Biochemist: The target is ferritin from Bacteroidales: MDKRIEYAVNELINAELWSANLYLSLQVYFEEQQLAELASWVNLQSQDNMSRICRMIESIYRSKGSVLIREMKRDAWDWNNTLHALNELIKHEKYMAEQIEILLVLTENVDVAFHAFVREIYLQKRFTSRIFIELLHIFTQEKRWRLPLNIDLNNRENES

The starting minibinder is: SPILFIVLKFGARVRRDHAAGLTPRQIDEYKISARQIKRDAIKANGDDAPDLIEEADSLLELLS

Here is the predicted structure of the unmutated complex.
Amino acid sequence: MDKRIEYAVNELINAELWSANLYLSLQVYFEEQQLAELASWVNLQSQDNMSRICRMIESIYRSKGSVLIREMKRDAWDWNNTLHALNELIKHEKYMAEQIEILLVLTENVDVAFHAFVREIYLQKRFTSRIFIELLHIFTQEKRWRLPLNIDLNNRENES
Amino acid sequence: SPILFIVLKFGARVRRDHAAGLTPRQIDEYKISARQIKRDAIKANGDDAPDLIEEADSLLELLS
Repeated sequence: MDKRIEYAVNELINAELWSANLYLSLQVYFEEQQLAELASWVNLQSQDNMSRICRMIESIYRSKGSVLIREMKRDAWDWNNTLHALNELIKHEKYMAEQIEILLVLTENVDVAFHAFVREIYLQKRFTSRIFIELLHIFTQEKRWRLPLNIDLNNRENES
Repeated sequence: SPILFIVLKFGARVRRDHAAGLTPRQIDEYKISARQIKRDAIKANGDDAPDLIEEADSLLELLS
């Protein structure tokens, strides 16, 4: 395996592990806010991350590379409202898409099957990002959500 | 359901773009998204899953 690709795959594995942890933390938060559909949806995203991690690990092993799992320092995430949580999700999804895009460029002319895999996850993450952006717009405009989140009512500049 | 609302908006966009003419690349990308919607709806098995699956299947048929 090209050393640049091996490095990029290891970076993505560790980023995917971190984001799987983020999704589980958000699942707990959304459960506490009685947002069961969002909680279930972020749980599914965590499961998708773990599936991709396993496939990337297999890719490194097939190429006789070394997998590098780094220590992940987990601070307690204190989500102070749903808008804050959704904004953090959007930032995270953008970061992940950028990491996958690096790998997409590096694999373009090297391994057709692996490039196709990377392209599929890139498109999936872009669609997931769009869902989070639309959720943010819904929470900004809709008042049917139960509030521990009075800040939404006072933030009229975010309404389109 | 906010997820269902978002998916229905996406479907409307796909139908508009299909009527205007889709490139092979756009068809492939929309198919990937529709399959993702269906897979997620099946795994979640929520109250909105039948509607999400129906919309995804309708889009996949349109794009086939």

Where do they meet?

Structural biologist: All structures and outcomes here are computed, not measured. The binder's first two helices cover a helical patch of the target containing W41, L44, L123, F127, I131, L135 and I138. Around these hydrophobic residues lie the target's acidic E37, D48 and E134 and basic R119, R126 and R130.

Biochemist: Is the candidate E29H+K43M predicted to improve on the starting baseline?

Structural biologist: No, it is a large step backward. In the baseline's helix 2, E29 rests on target L123, while K43 touches target L44 and pairs with target D48. The candidate has no reliable pose. Losing those charges may matter, but the two effects can't be separated.

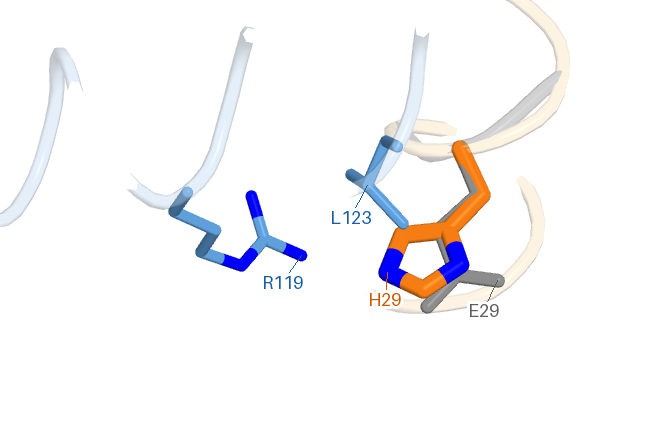
E29H overlaid on the baseline pose, with the old side chain gray, the new one orange, and target R119 and L123 blue. The close-ups each come from a single predicted structure, whose polar contacts are dashed; the text follows the consensus of the predictions, so the two can differ.

Biochemist: Does P2L+I6F leave predicted affinity intact?

Structural biologist: No, it drops. In helix 1, P2 only grazes the target, but I6 nestles among target I131, E134, L135 and I138. Phenylalanine may be too bulky there, though the candidate can't be placed with confidence and P2L could contribute.

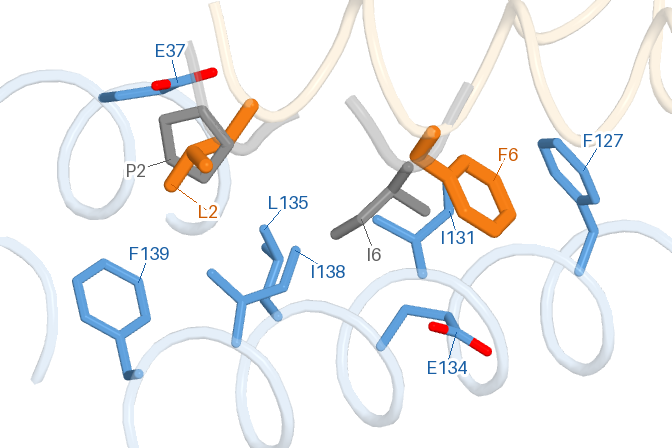
P2L+I6F near target E37, I131, E134, L135 and I138.

Biochemist: Does S1G+I32V weaken or strengthen the modelled association?

Structural biologist: It strengthens it, and this becomes the baseline. The binder's first residue gives up a hydrogen bond to target E37, while the smaller valine in helix 2 still rests on target L123. These contacts don't explain the gain.

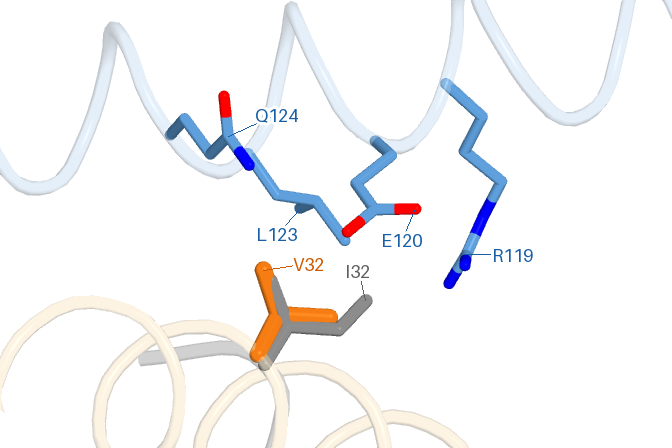
I32V beside target R119, E120, L123 and Q124.

Biochemist: Is I3Q+F10K expected to beat the baseline?

Structural biologist: No, it falls far behind. In helix 1, I3 lies against target E37, W41 and L135, and F10 against target F127. With polar replacements no dependable pose emerges, probably because hydrophobic packing is lost at one or both positions.

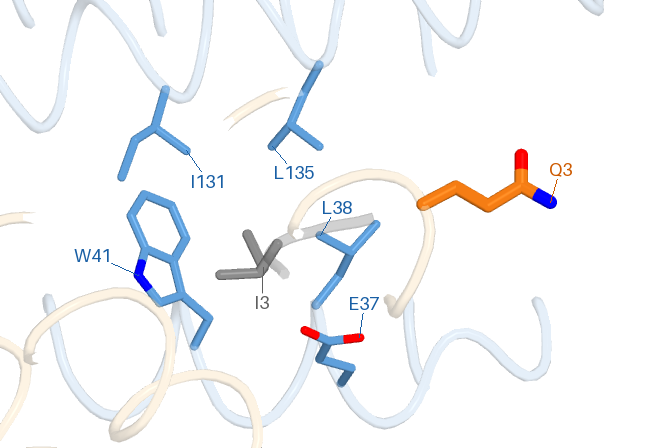
I3Q overlaid on the baseline pose, near target E37, W41 and L135.

Biochemist: Does computed affinity hold with P2E+K43I?

Structural biologist: No, it drops sharply. Binder residue 2 still touches target E37 and adds a backbone hydrogen bond, but now sets acid beside acid. Binder I43 keeps contact with target L44 yet cannot form lysine's salt bridge to target D48. Either charge change could be responsible.

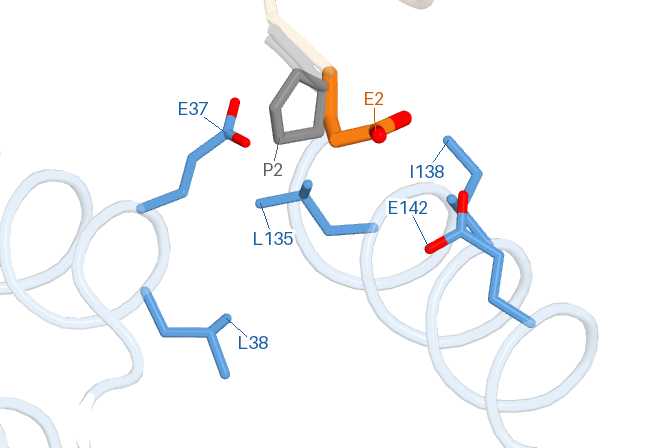
P2E near target E37, L135 and I138.

Biochemist: Is R13E+D47P predicted to weaken or strengthen binding?

Structural biologist: To strengthen it, so both mutations join the baseline. In helix 1, R13 faces a like charge in target R130, whereas E13 forms a salt bridge with it. That is the likely reason, though the loop mutation D47P, with no steady target contact before or after, might help by stiffening the binder.

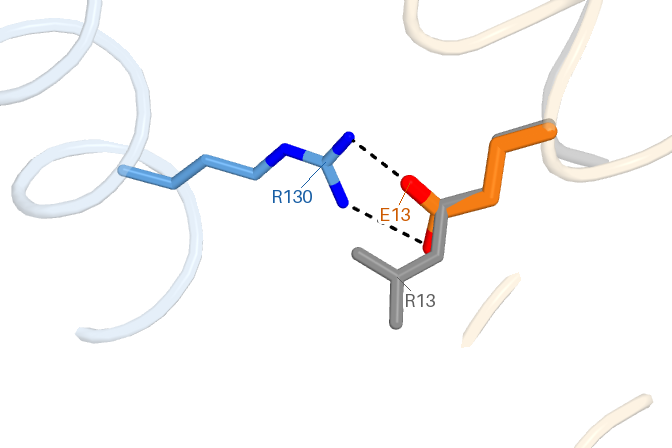
R13E beside target R130.

Biochemist: Is D40Y a predicted improvement?

Structural biologist: Yes, and it is carried forward. In helix 2, D40 touches target L44 but sits near another acid, target D48. Tyrosine spreads across target W41, L44, Q45 and D48, hydrogen bonding to the last two. Binder R39 also takes over from K43 in pairing with target D48. Less repulsion and broader packing plausibly both help.

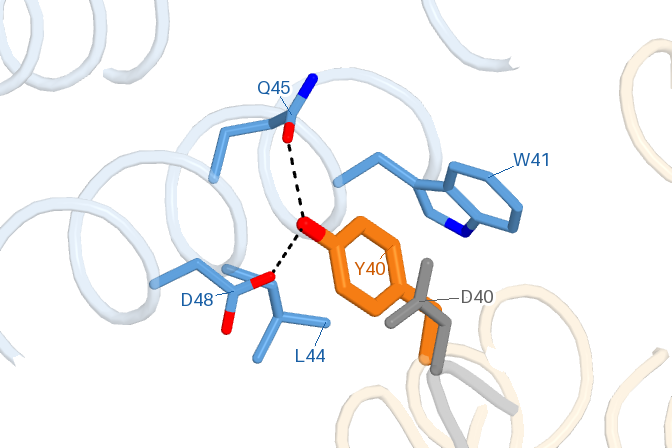
D40Y among target W41, L44, Q45 and D48.

Biochemist: Does L4I+I6V preserve the expected affinity?

Structural biologist: Yes, it is about the same, so the baseline stays. In helix 1, residue 4 has no lasting target contact either way. V6 loses target I138 but retains I131, E134 and L135, suggesting that a slightly smaller aliphatic side chain suffices.

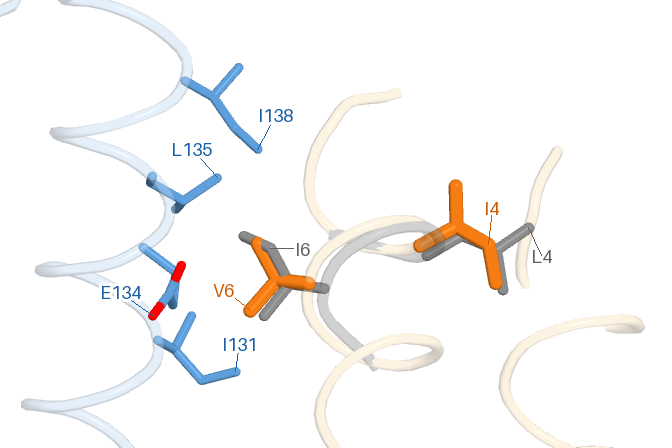
L4I+I6V with target I131, E134, L135 and I138.

Biochemist: Does F10W+E13Y weaken or strengthen the computed association?

Structural biologist: It does neither. In helix 1, W10 covers target F127 and R130 as F10 does, while Y13 forfeits the salt bridge and merely brushes target R130. Either the larger ring compensates or that bridge matters less than avoiding repulsion.

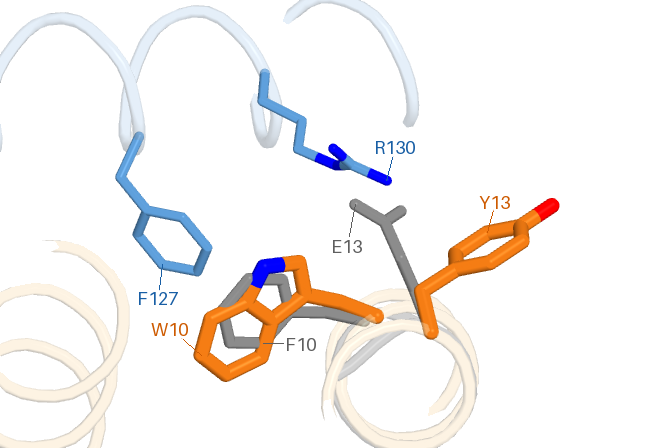
F10W+E13Y beside target F127 and R130.

Biochemist: Do the predictions put A44N ahead of the baseline?

Structural biologist: No, they are roughly equal. In helix 2, A44 scarcely reaches target S40 and L44. Asparagine adds a hydrogen bond to that serine, which may only replace bonds to water.

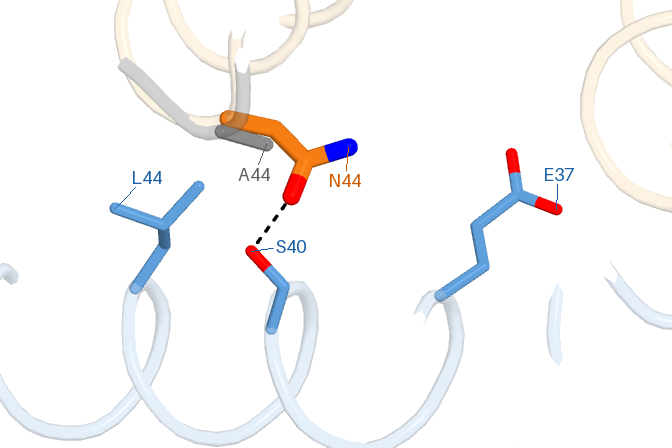
A44N near target E37, S40 and L44.

Biochemist: Does A44W leave modelled affinity intact?

Structural biologist: Yes, essentially unchanged. Tryptophan reaches farther than alanine, lying against target E37 and S40 and hydrogen bonding to the latter. Extra contact from this position seems to earn little.

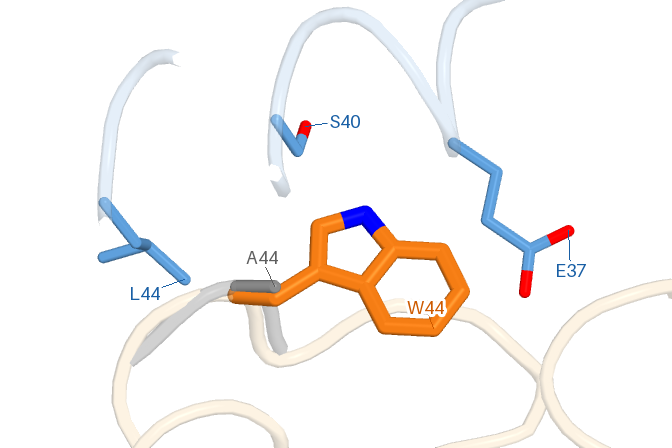
A44W near target E37, S40 and L44.

Biochemist: Which way does E29D+D48R move predicted binding?

Structural biologist: It weakens it. The shorter D29 still touches target L123 but switches its salt bridge from target R126 to R119, which binder D28 then loses. In helix 3, replacing binder D48 removes an acid near target E37, and the arginine only skims target N158. The rearranged bridges may be the cost, but neither mutation is isolated.

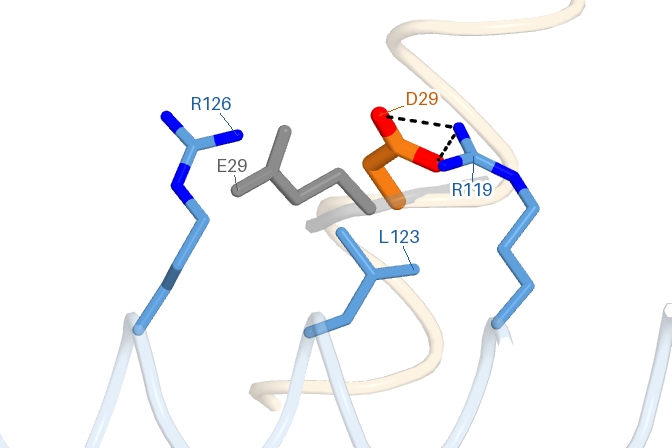
E29D with target R119, L123 and R126.

Biochemist: Is V32R+Q36I computed to be an improvement?

Structural biologist: No, a step backward. In helix 2, V32 fits against target E120, L123 and Q124, whereas arginine loses that packing and approaches the positive target R119. Binder residue 36 keeps target Q124 and adds F127. I suspect the arginine, though the mutations come together.

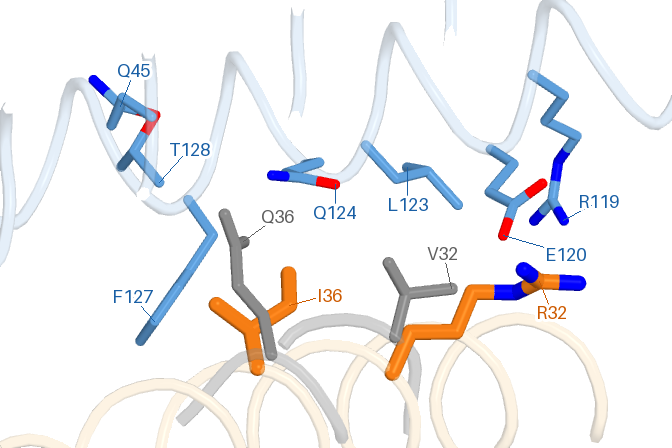
V32R+Q36I near target R119, E120, L123, Q124 and F127.

Biochemist: Is predicted affinity maintained with I37W?

Structural biologist: Yes, it is about level. Both side chains reach from helix 2 to target F127. Elsewhere, binder Q36 gains a hydrogen bond to target T128 while Y40 loses its two, so the bulk seems to be accommodated without net benefit.

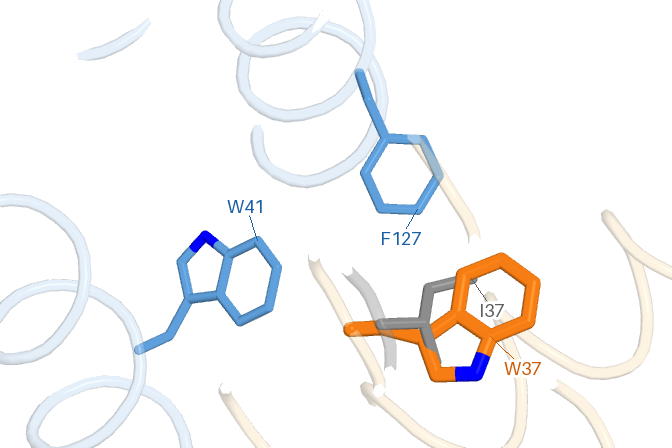
I37W beside target W41 and F127.

Biochemist: Does P2W weaken or strengthen modelled binding?

Structural biologist: Neither. At the start of helix 1, proline touches target L135 and I138, while tryptophan spans target L35, E37, L38, I138 and F139. Binder Y40 again loses its hydrogen bonds, but the contacts don't clearly explain why the wider footprint brings no gain.

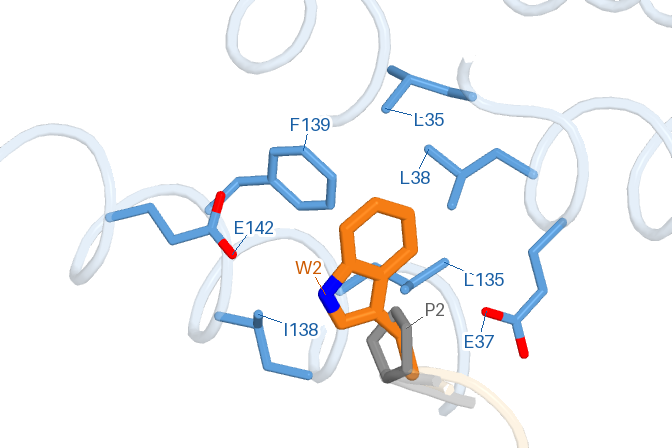
P2W among target L35, E37, L38, I138 and F139.

Biochemist: Is I3D+E29D predicted to improve on the baseline?

Structural biologist: No, it is far worse. Binder residue 3 loses target W41 and L135 and puts a negative charge beside target E37. D29 again switches to target R119 at binder D28's expense. The earlier E29D candidate suffers less, which points toward I3D without proving it.

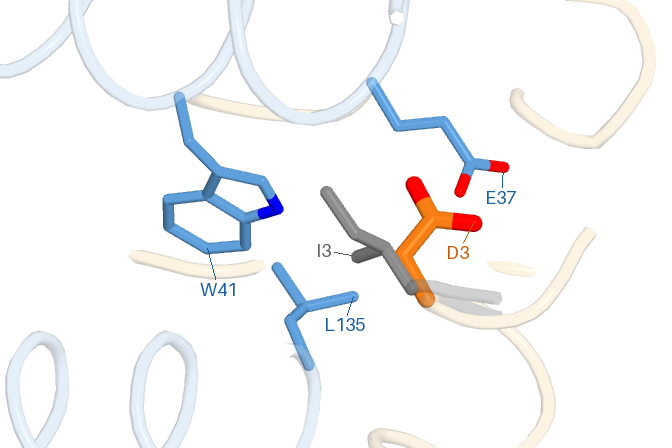
I3D near target E37, W41 and L135.

Biochemist: Does Y40F leave computed affinity intact?

Structural biologist: Yes, it is comparable. Without the hydroxyl, the hydrogen bonds to target Q45 and D48 disappear, and the ring settles against target E37, S40 and W41. Tyrosine's advantage over aspartate therefore probably comes from the ring or the lost charge.

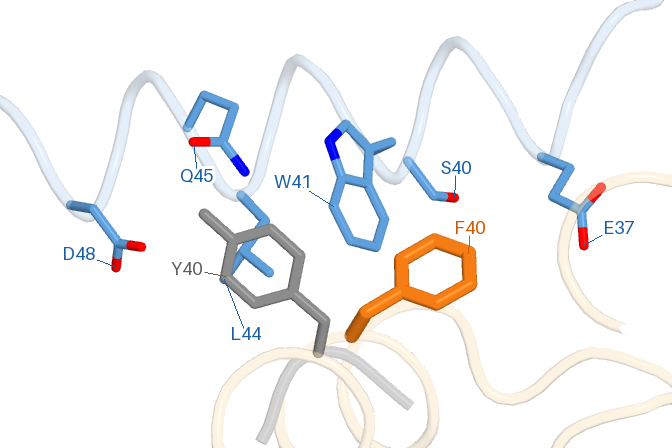
Y40F with target E37, S40, W41, L44, Q45 and D48.

Biochemist: Which design ranks best overall?

Structural biologist: The baseline carrying S1G+R13E+I32V+D40Y+D47P. It is predicted to be far better than the start, with a confidently modelled interface. Its sequence is: GPILFIVLKFGAEVRRDHAAGLTPRQIDEYKVSARQIKRYAIKANGPDAPDLIEEADSLLELLS

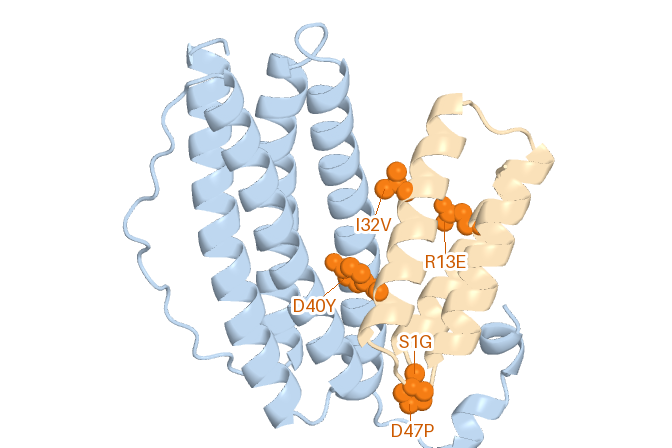
The final complex, with the target pale blue, the binder pale orange and side chains differing from the start as orange spheres.

Biochemist: What does this target want from a binder?

Structural biologist: The predictions favor a hydrophobic face on two helices. Helix 1 supplies aliphatic residues at 3 and 6 for target W41, I131 and L135, and an aromatic at 10 for target F127. Helix 2 supplies a compact nonpolar residue at 32 for target L123, a hydrophobic one at 37, and an aromatic at 40 near target W41, the only gain traced to a single mutation.

Around that face they favor complementary charges: binder K9, E13, D28, E29 and R39 opposite target E134, R130, R119, R126 and D48, respectively. Extra bulk at binder positions 2, 37 and 44 brings no clear benefit. Judging from paired mutations, the predictions disfavor polar residues at 3 and 10, a large ring at 6, replacing E29 or K43, and like charges facing target E37, R119 or R130.